# Design review: an antibody Fv against an Actinomycetes rhodanese domain-containing protein

The target is a rhodanese domain-containing protein from Actinomycetes: MKQFSEVSAEEAISLTQDGTWLLDVREQDEWDRGHAPLARLVPMSKLPEGLEDVPMDQRVLVVCHAGPRSLRVTNALLDAGFEAVNVSGGMLAWTNAGGEIVSDGPDAPRVG

The starting Fv is: VH: QVQLQESGPGLVKPSQTLSLTCSFSGFSLSDTYVEVGWIRQPSGKGLEWLAYIDSDGAAFYNPSLKSRLTISKDTSKNQVSLKITSVTAADTAVYFCARTEGYPFAYWGQGTLVTVSS VL: DIQMTQSTSSLSASVGDRVTITCRASQRVSSSLAWYQQKPGKAVKLLIYYASNLQSGVPSRFSGSGSGTDYTLTISSLQQEDFATYFCQQYYFYSTTFGQGTKLEIK

Modelled complex:
């Protein structure tokens, strides 16, 4: 069985600040309410069509709300030859670790 | 040990809403990465995926049926429910619920027959 | 939407035969493919996941192979209890679809 890799939210914050790709696979409305400023959104509902935007030649961190969607996407990306790593605990853990979030909506940013 | 059990009305009249409940034990939808879904099979025919819901509460639906389907969960009761609106004879099938963790469905219920008839 | 095609709807074989069942996806599924066994009146049983991984408790005579769009399930020495319908399934992302099934009849 293929063994997936994970990083903690603390590791993901640091790696993202250092230029590692952060792929947010939540849906648009979740993103609009609050997301990491350096993340890129490709909603799981638009995959696999959105894969052309995801680099194959570098490490990609994958995040969702609490983990289950990002695990599914991570496994699919690994099978397709990407260097994908799951962010344990998703955006919930990201915010609990002090990760920055911004919003596209009228309310203060939140993960919810 | 993981177990899933479907319950449904048995018989539904055309145009009504079909409501199904999956009750399960040996796991919880609060468990990280757990997903529960619904698959149906008309008599003598193949399997058709309907929907699944994950532990985050994100729901995903078969695109050809999405306008008629609603999946929901009650984590405290260990239940997942599916509603299908405006049923016709084409919705007559055995309905299965099943569990996965981002992989294929490894644990299935025994199925419950629903007949749509006047 | 990814269509799964099992070109053979029914096939007959004898106990001891090697049997191969095929499944084709309308686009690449990156080995996110499963095989299931269904017997009349019984719960569906997962046999193979990720194209080639044998599920726990499944006899070693079952194996899966393939990549890209073309996948096979092989039963190396058919047994009487293997009379069933076999389905493939792609689960590449959120949307999952099943093949229409191949009914295996034992002579």
């Amino acid at each position: 069985m293929k063994q997936f890799s994970e990083v903690s939210a603390e590791e993901a914050i640091s790696l993202t600040q250092d230029g590692t790709w952060l792929l947010d696979v939540r849906e648009q409305d979740e993103w609009d309410r609050g997301h990491a400023p350096l993340a890129r959104l490709v909603p799981m509902s638009k995959l696999p069509e959105g894969l052309e935007d995801v680099p194959m030649d570098q490490r990609v961190l994958v995040v969702c709300h609490a983990g289950p969607r990002s695990l599914r996407v991570t496994n699919a990306l690994l099978d397709a030859g990407f260097e994908a790593v799951n962010v344990s605990g998703g955006m919930l853990a990201w915010t609990n670790a002090g990760g920055e979030i911004v919003s596209d909506g009228p309310d203060a940013p939140r993960v919810g | 040990q993981v177990q899933l059990q479907e319950s449904g009305p048995g018989l539904v009249k055309p145009s009504q809403t079909l409501s199904l409940t999956c009750s399960f034990s040996g796991f919880s939808l609060s468990d990280t990465y757990v997903e529960v879904g619904w698959i149906r099979q008309p008599s003598g025919k193949g399997l058709e995926w309907l929907a699944y819901i994950d532990s985050d509460g994100a729901a995903f639906y078969n695109p050809s049926l999405k306008s008629r389907l609603t999946i929901s969960k009650d984590t405290s009761k260990n239940q997942v429910s599916l509603k299908i609106t405006s049923v016709t004879a084409a919705d007559t099938a055995v309905y299965f619920c099943a569990r996965t963790e981002g992989y294929p469905f490894a644990y299935w219920g025994q199925g419950t027959l629903v007949t749509v008839s006047s | 939407d990814i269509q799964m095609t099992q070109s053979t709807s029914s096939l007959s074989a004898s106990v001891g035969d090697r049997v191969t069942i095929t499944c084709r996806a309308s686009q690449r599924v990156s080995s996110s493919l499963a095989w299931y066994q269904q017997k009349p009146g019984k719960a569906v049983k997962l046999l193979i996941y990720y194209a080639s991984n044998l599920q726990s408790g499944v006899p070693s005579r079952f194996s899966g192979s393939g990549s890209g769009t073309d996948y096979t399930l092989t039963i190396s020495s058919l047994q009487q209890e293997d009379f069933a319908t076999y389905f493939c399934q792609q689960y590449y992302f959120y949307s999952t679809t099943f093949g229409q099934g191949t009914k295996l009849e034992i002579k």

Every structure and binding effect described here is computed, and none has been measured.

## The aromatic residues of CDR-H1 and CDR-L3

The first mutant combines H:Tyr33Lys and L:Tyr94Trp (H: and L: mark the binder's heavy and light chains, target residues have no prefix, and each chain is numbered sequentially). In the starting design, which is the initial template, H:Tyr33 hydrogen-bonds to Glu6 and rests against Gly67, Pro68 and Leu71, while L:Tyr94 touches Ser45. Our model estimates that the pair leaves binding about the same, so the template stays.

H:Lys33 finds no steady partner, whereas L:Trp94 covers Met44 as well as Ser45. Elsewhere, H:Asp54 gains a salt bridge to Arg69 and L:Ser30 a hydrogen bond to Asp79, while light-chain contacts with Met1, Pro48 and Ala80 drop away. The gains and losses may simply cancel.

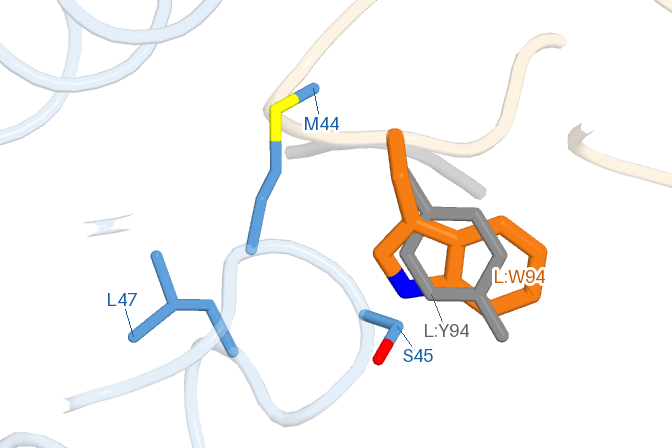
L:Tyr94Trp beside Met44, Ser45 and Leu47, with the old side chain in gray, the new one in orange and target residues in blue. Here and below, any dashes link polar atoms that lie close in one sampled model; the text counts only contacts that most of the models share.

The next mutant pairs H:Tyr33Trp with L:Tyr92His, replacing the tyrosine that bonds to Glu6 and another that lies against Pro48 and Ala76. These changes are predicted to make the binder less sticky toward the target and are dropped. The model cannot place this mutant reliably, so its contacts are unknown. Tryptophan may be too bulky, or histidine may cover the nonpolar patch less well.

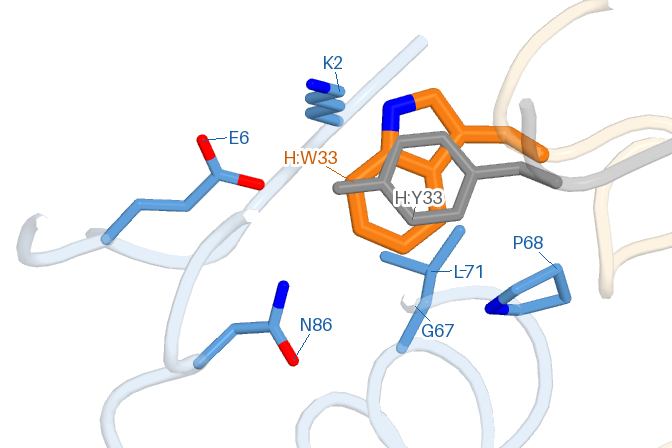
H:Tyr33Trp with Glu6, Gly67, Pro68 and Leu71 among the surrounding target residues.

L:Phe93Tyr adds a hydroxyl to a ring nestled among Leu47, Pro48, Leu51, Val73 and Ala76, at a position whose backbone hydrogen-bonds to Arg72. Predicted target engagement is reduced relative to the template, and no dependable structure emerges. A likely explanation is that this hydrophobic pocket offers the hydroxyl nothing to replace the water it must shed.

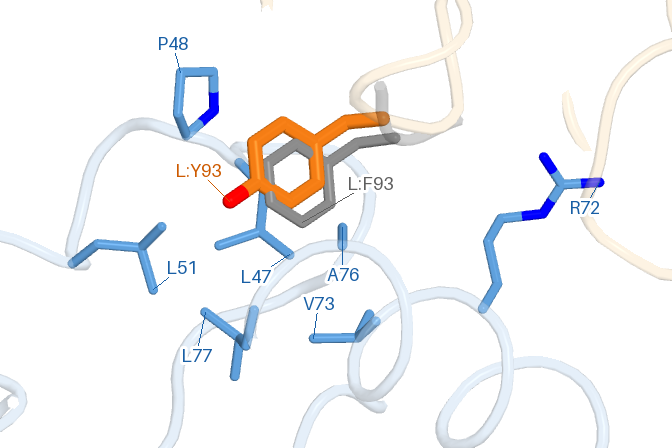
L:Phe93Tyr among Leu47, Pro48, Leu51, Val73 and Ala76.

## Around Arg69 and Arg72

H:Ala58Glu puts an acid in place of a methyl group that touches Arg69. Under this change, computed affinity goes down, and the binding geometry becomes uncertain. A nearby arginine does not guarantee a useful salt bridge: glutamate may be too long here, or may be repelled by H:Asp54 and H:Asp56.

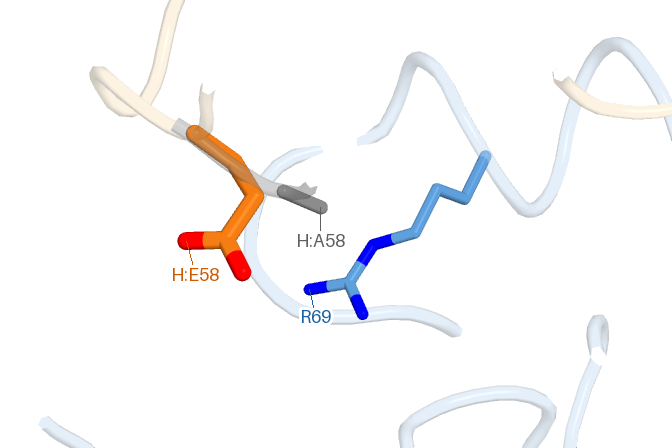
H:Ala58Glu next to Arg69.

H:Asp54Tyr and H:Asp56Lys replace those aspartates together. H:Asp54 touches Pro68, while H:Asp56 lies against His65, Ala66 and Pro68, hydrogen-bonds to the Ala66 backbone and forms a salt bridge with Arg69. As a result of the changes, predicted affinity decreases. There is no trustworthy complex to inspect, but removing negative charge and adding a lysine near Arg69 plausibly turns attraction into repulsion.

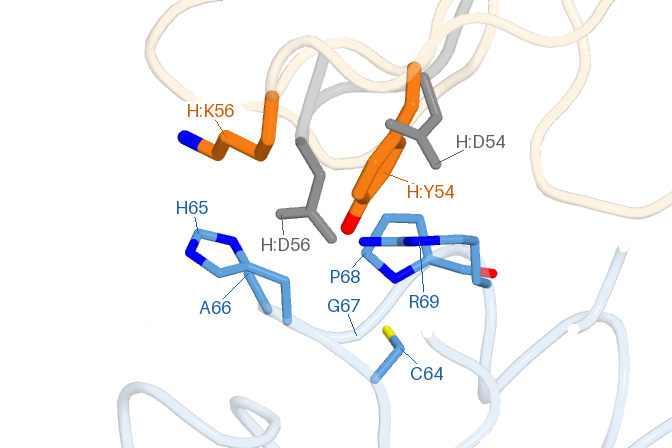
H:Asp54Tyr and H:Asp56Lys laid onto the template's pose, beside the stretch from Cys64 to Arg69.

H:Glu35Gln turns the acid that pairs with Arg72 into a neutral amide. Our model estimates that this diminishes binding, and it no longer settles on a clear arrangement of the partners. Because glutamine keeps nearly the same size and shape, the charge is probably what matters.

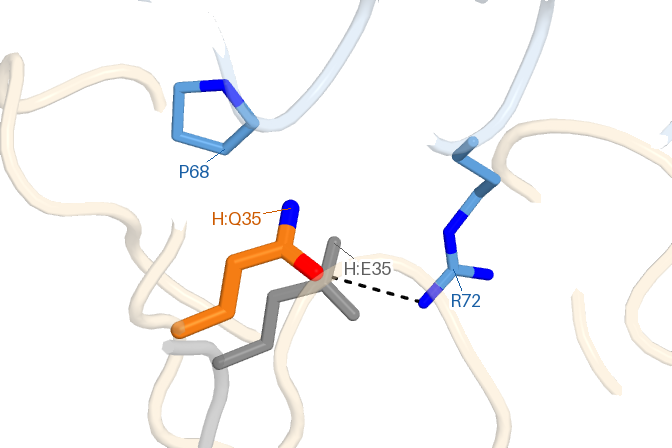
H:Glu35Gln with Pro68 and Arg72.

H:Ala58Gln and L:Phe93Val alter both the small residue against Arg69 and the ring in the hydrophobic pocket. Together they are expected to render the binder less sticky, and the new contacts cannot be assigned with confidence. Valine may underfill the pocket, and glutamine, like glutamate, may crowd Arg69. Either could account for the loss.

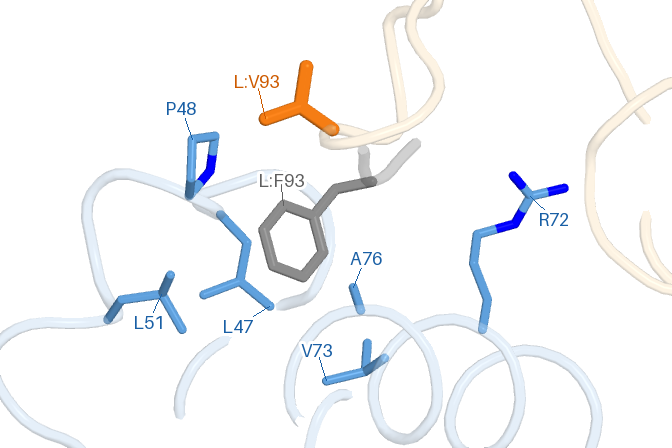
L:Phe93Val superimposed on the template's pose, among Leu47, Pro48, Leu51, Val73 and Ala76.

H:Asp54Trp and H:Asp56Arg return to the aspartates that face Pro68 and Arg69. Modelled engagement is reduced relative to the template, again without a reliable structure. As with the tyrosine and lysine pair, a bulky ring and a positive charge seem ill suited to this site, though their effects cannot be separated.

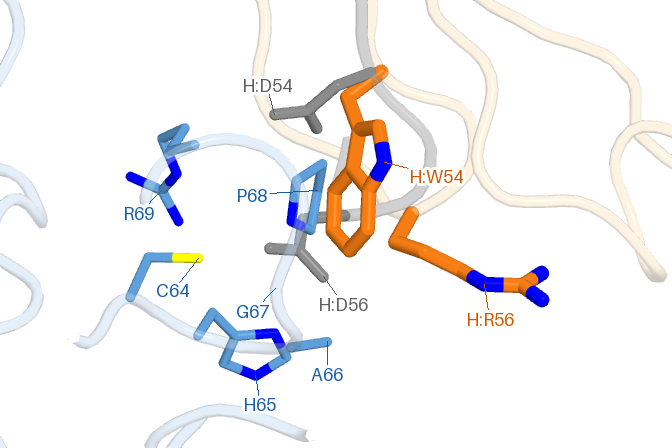
H:Asp54Trp and H:Asp56Arg laid onto the template's pose, near His65, Ala66, Pro68 and Arg69.

H:Phe60Tyr, still made on the starting design, adds a hydroxyl to a ring that rests on Met44 and Arg69. Under this change, predicted affinity goes up, and the mutant becomes the template.

H:Tyr60 keeps the old contacts, extends to Glu27 and Ser45, and hydrogen-bonds to Glu27 and Arg69. These gains apparently outweigh the loss of the H:Tyr33 bond to Glu6 and the L:Ser30 contact with Ala80. The same substitution fares poorly at L:Phe93, probably because the hydroxyl meets nonpolar walls there and polar partners here.

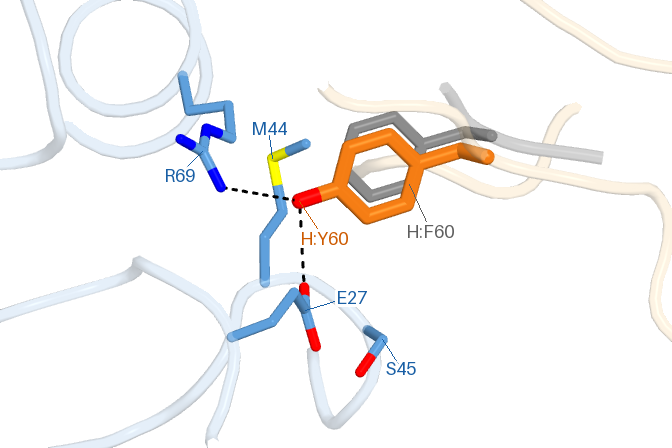
H:Phe60Tyr with Glu27, Met44, Ser45 and Arg69.

## Along the helix from Pro68 to Ala80

H:Gly102Val and L:Tyr92Ile come next. The CDR-H3 glycine only grazes Arg72, and the tyrosine lies against Pro48 and Ala76. As a result of the pair, computed affinity increases greatly, and both changes join H:Tyr60 in the template.

H:Val102 reaches Met1, and its neighbor H:Tyr103 now leans on Leu71. L:Ile92 makes only glancing contact with Arg72 and Ala76. Valine adds nonpolar surface and could stiffen the loop, which makes it a plausible contributor, but this mutant does not isolate it.

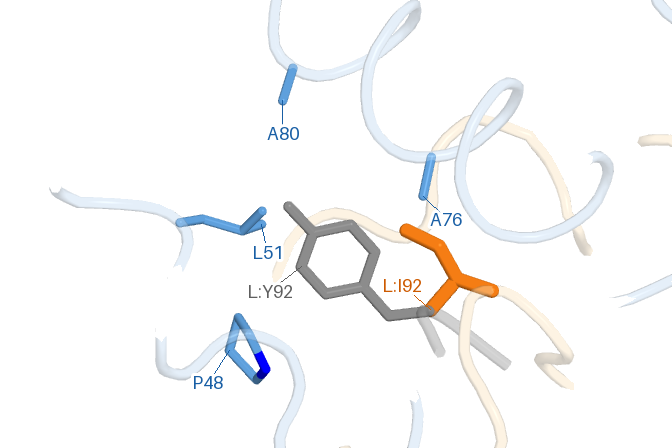
L:Tyr92Ile with Pro48, Leu51, Ala76 and Ala80.

H:Tyr33Leu and H:Glu35Leu replace a ring now resting on Gly67 and Pro68 and an acid that touches Pro68 and pairs with Arg72. Our model estimates that they diminish binding sharply, and neither is kept.

H:Leu33 touches Leu71 and H:Leu35 touches Pro68, but the salt bridge is gone. H:Tyr52 also loses Arg72, H:Val102 loses Met1 and H:Tyr103 loses Leu71. Taken with H:Glu35Gln, this suggests that Arg72 needs a countercharge, although H:Leu33 may share the blame.

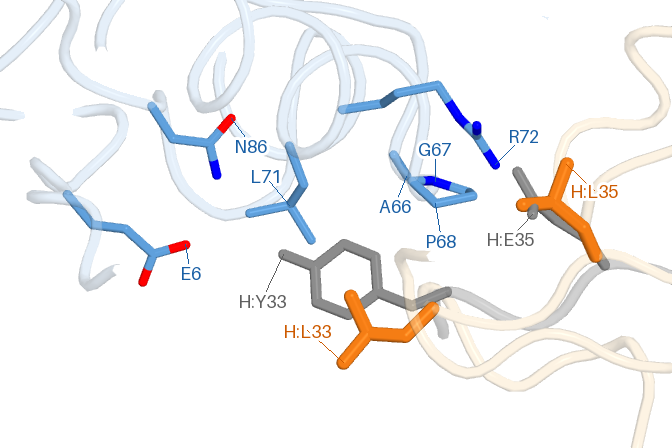
H:Tyr33Leu and H:Glu35Leu facing Gly67, Pro68, Leu71 and Arg72.

The following mutant carries H:Tyr103Phe and L:Tyr50Leu. In the template, H:Tyr103 hydrogen-bonds to the Pro68 backbone and lies along Leu71 and Arg72, while L:Tyr50 touches Lys2 and hydrogen-bonds to Asn75. The changes are predicted to leave the binder about as sticky as before, so the tyrosines stay.

H:Phe103 only brushes Arg72 and Asn75, and L:Leu50 retains the Lys2 contact. The lost hydrogen bonds may be worth little more than bonds to water, but the contacts alone do not explain the tolerance.

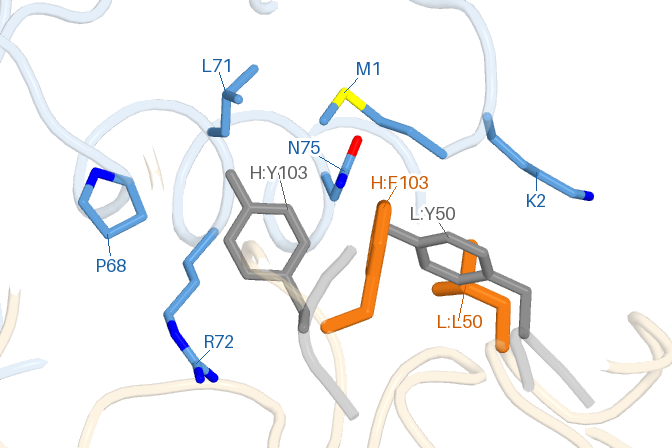
H:Tyr103Phe and L:Tyr50Leu with Lys2, Pro68, Leu71, Arg72 and Asn75.

L:Ser32Arg introduces a long, charged side chain where serine has no lasting contact with the target. Predicted engagement is reduced relative to the template. Yet the arginine forms a salt bridge with Asp79, rests on Asn75 and hydrogen-bonds to its backbone. These contacts do not explain the loss; the cost of desolvating and immobilizing the arginine may exceed what they return.

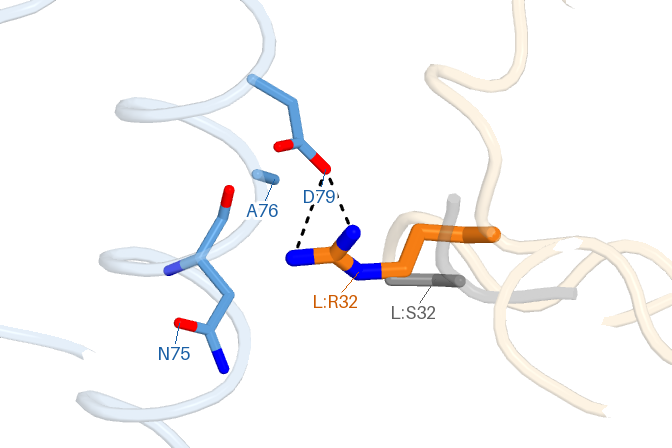
L:Ser32Arg beside Asn75, Ala76 and Asp79.

## The His65 loop and the ends of the helix

H:Asp56Met is tested with L:Asn53Met. In this template the aspartate sits against His65 and Ala66, hydrogen-bonds to His65 and the backbone of Ala66 and Gly67, and pairs with Arg69. The asparagine scarcely reaches Met1. Under these changes, predicted affinity goes down steeply, and the model offers no credible placement. Methionine cannot reproduce the carboxylate's polar network, a likely cause that fits the earlier H:Asp56 mutants, although this position is never changed alone.

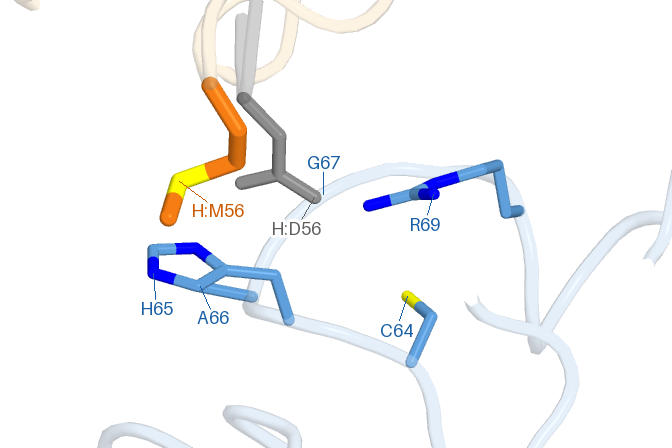
H:Asp56Met overlaid on the template's pose, with Cys64, His65, Ala66, Gly67 and Arg69.

H:Tyr33Arg replaces the ring against Gly67 and Pro68, while L:Ile92Tyr restores the original residue where isoleucine skims Arg72 and Ala76. As a result, modelled affinity increases, and both changes enter the template.

L:Tyr92 regains Pro48 and Ala76, whereas H:Arg33 makes only faint contact with Phe4, Pro68 and Leu71. Next to them, H:Thr32 now meets Ala66 and L:Phe93 meets Val73. The gain may come from better seating of either loop, so neither change can take sole credit.

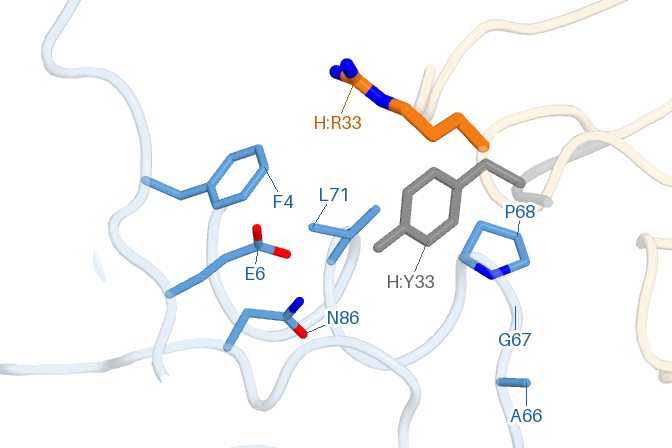
H:Tyr33Arg with Phe4, Glu6, Ala66, Gly67, Pro68 and Leu71.

L:Ser32Arg is then made on this template, where the serine just reaches Asp79. Our model estimates that it diminishes binding, and serine stays. The arginine makes the same contacts with Asn75 and Asp79 as before, and H:Val102 picks up Pro68. The contacts again fail to explain the loss, but its recurrence suggests a cost of arginine itself at this position.

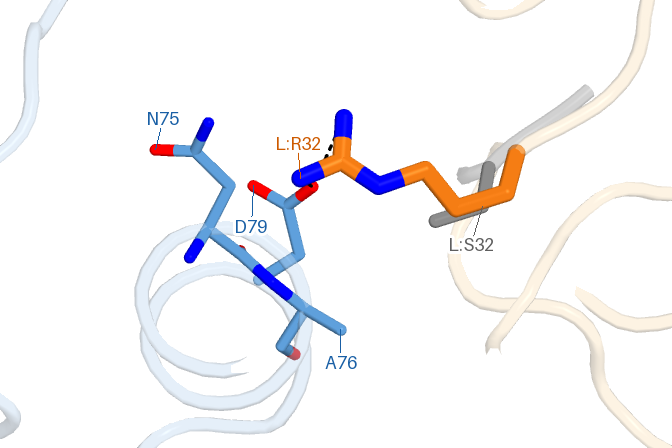
L:Ser32Arg with Asn75, Ala76 and Asp79 of the target.

## The whole interface

The best design carries H:Tyr33Arg, H:Phe60Tyr and H:Gly102Val, has a confidently modelled interface, and is predicted to bind far better than the start: VH: QVQLQESGPGLVKPSQTLSLTCSFSGFSLSDTRVEVGWIRQPSGKGLEWLAYIDSDGAAYYNPSLKSRLTISKDTSKNQVSLKITSVTAADTAVYFCARTEVYPFAYWGQGTLVTVSS VL: DIQMTQSTSSLSASVGDRVTITCRASQRVSSSLAWYQQKPGKAVKLLIYYASNLQSGVPSRFSGSGSGTDYTLTISSLQQEDFATYFCQQYYFYSTTFGQGTKLEIK

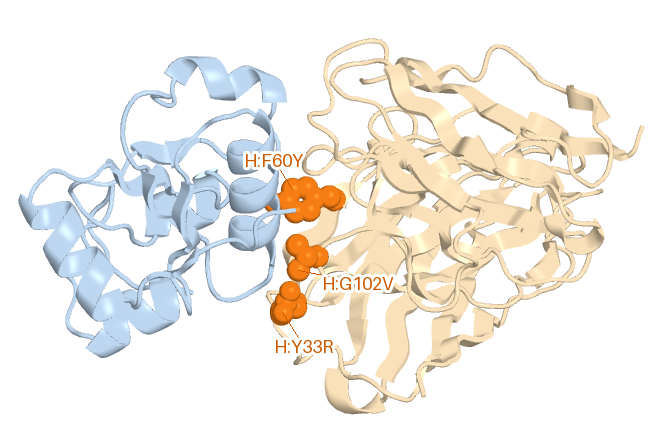
The final complex, with the target in pale blue, the binder in pale orange and the side chains that differ from the start as orange spheres.

The predictions favor a binder that meets the target's arginines with acids: H:Glu35 for Arg72, and H:Asp54 and H:Asp56 for Arg69, with H:Asp56 also holding the backbone of Ala66 and Gly67. They favor phenylalanine at L:93 for the pocket formed by Leu47, Pro48, Leu51, Val73 and Ala76, tyrosine at H:60 to reach Glu27, and a small residue at H:58. H:Val102, which ends up against Leu71, belongs to the preferred combination along with H:Arg33 and L:Tyr92, though none of these is tested alone.

The predictions argue against neutralizing or reversing the acids, making L:Phe93 smaller or more polar, lengthening H:Ala58, and placing arginine at L:32. There appears to be more freedom at H:33, H:103, L:50 and L:94, on the evidence of paired changes only.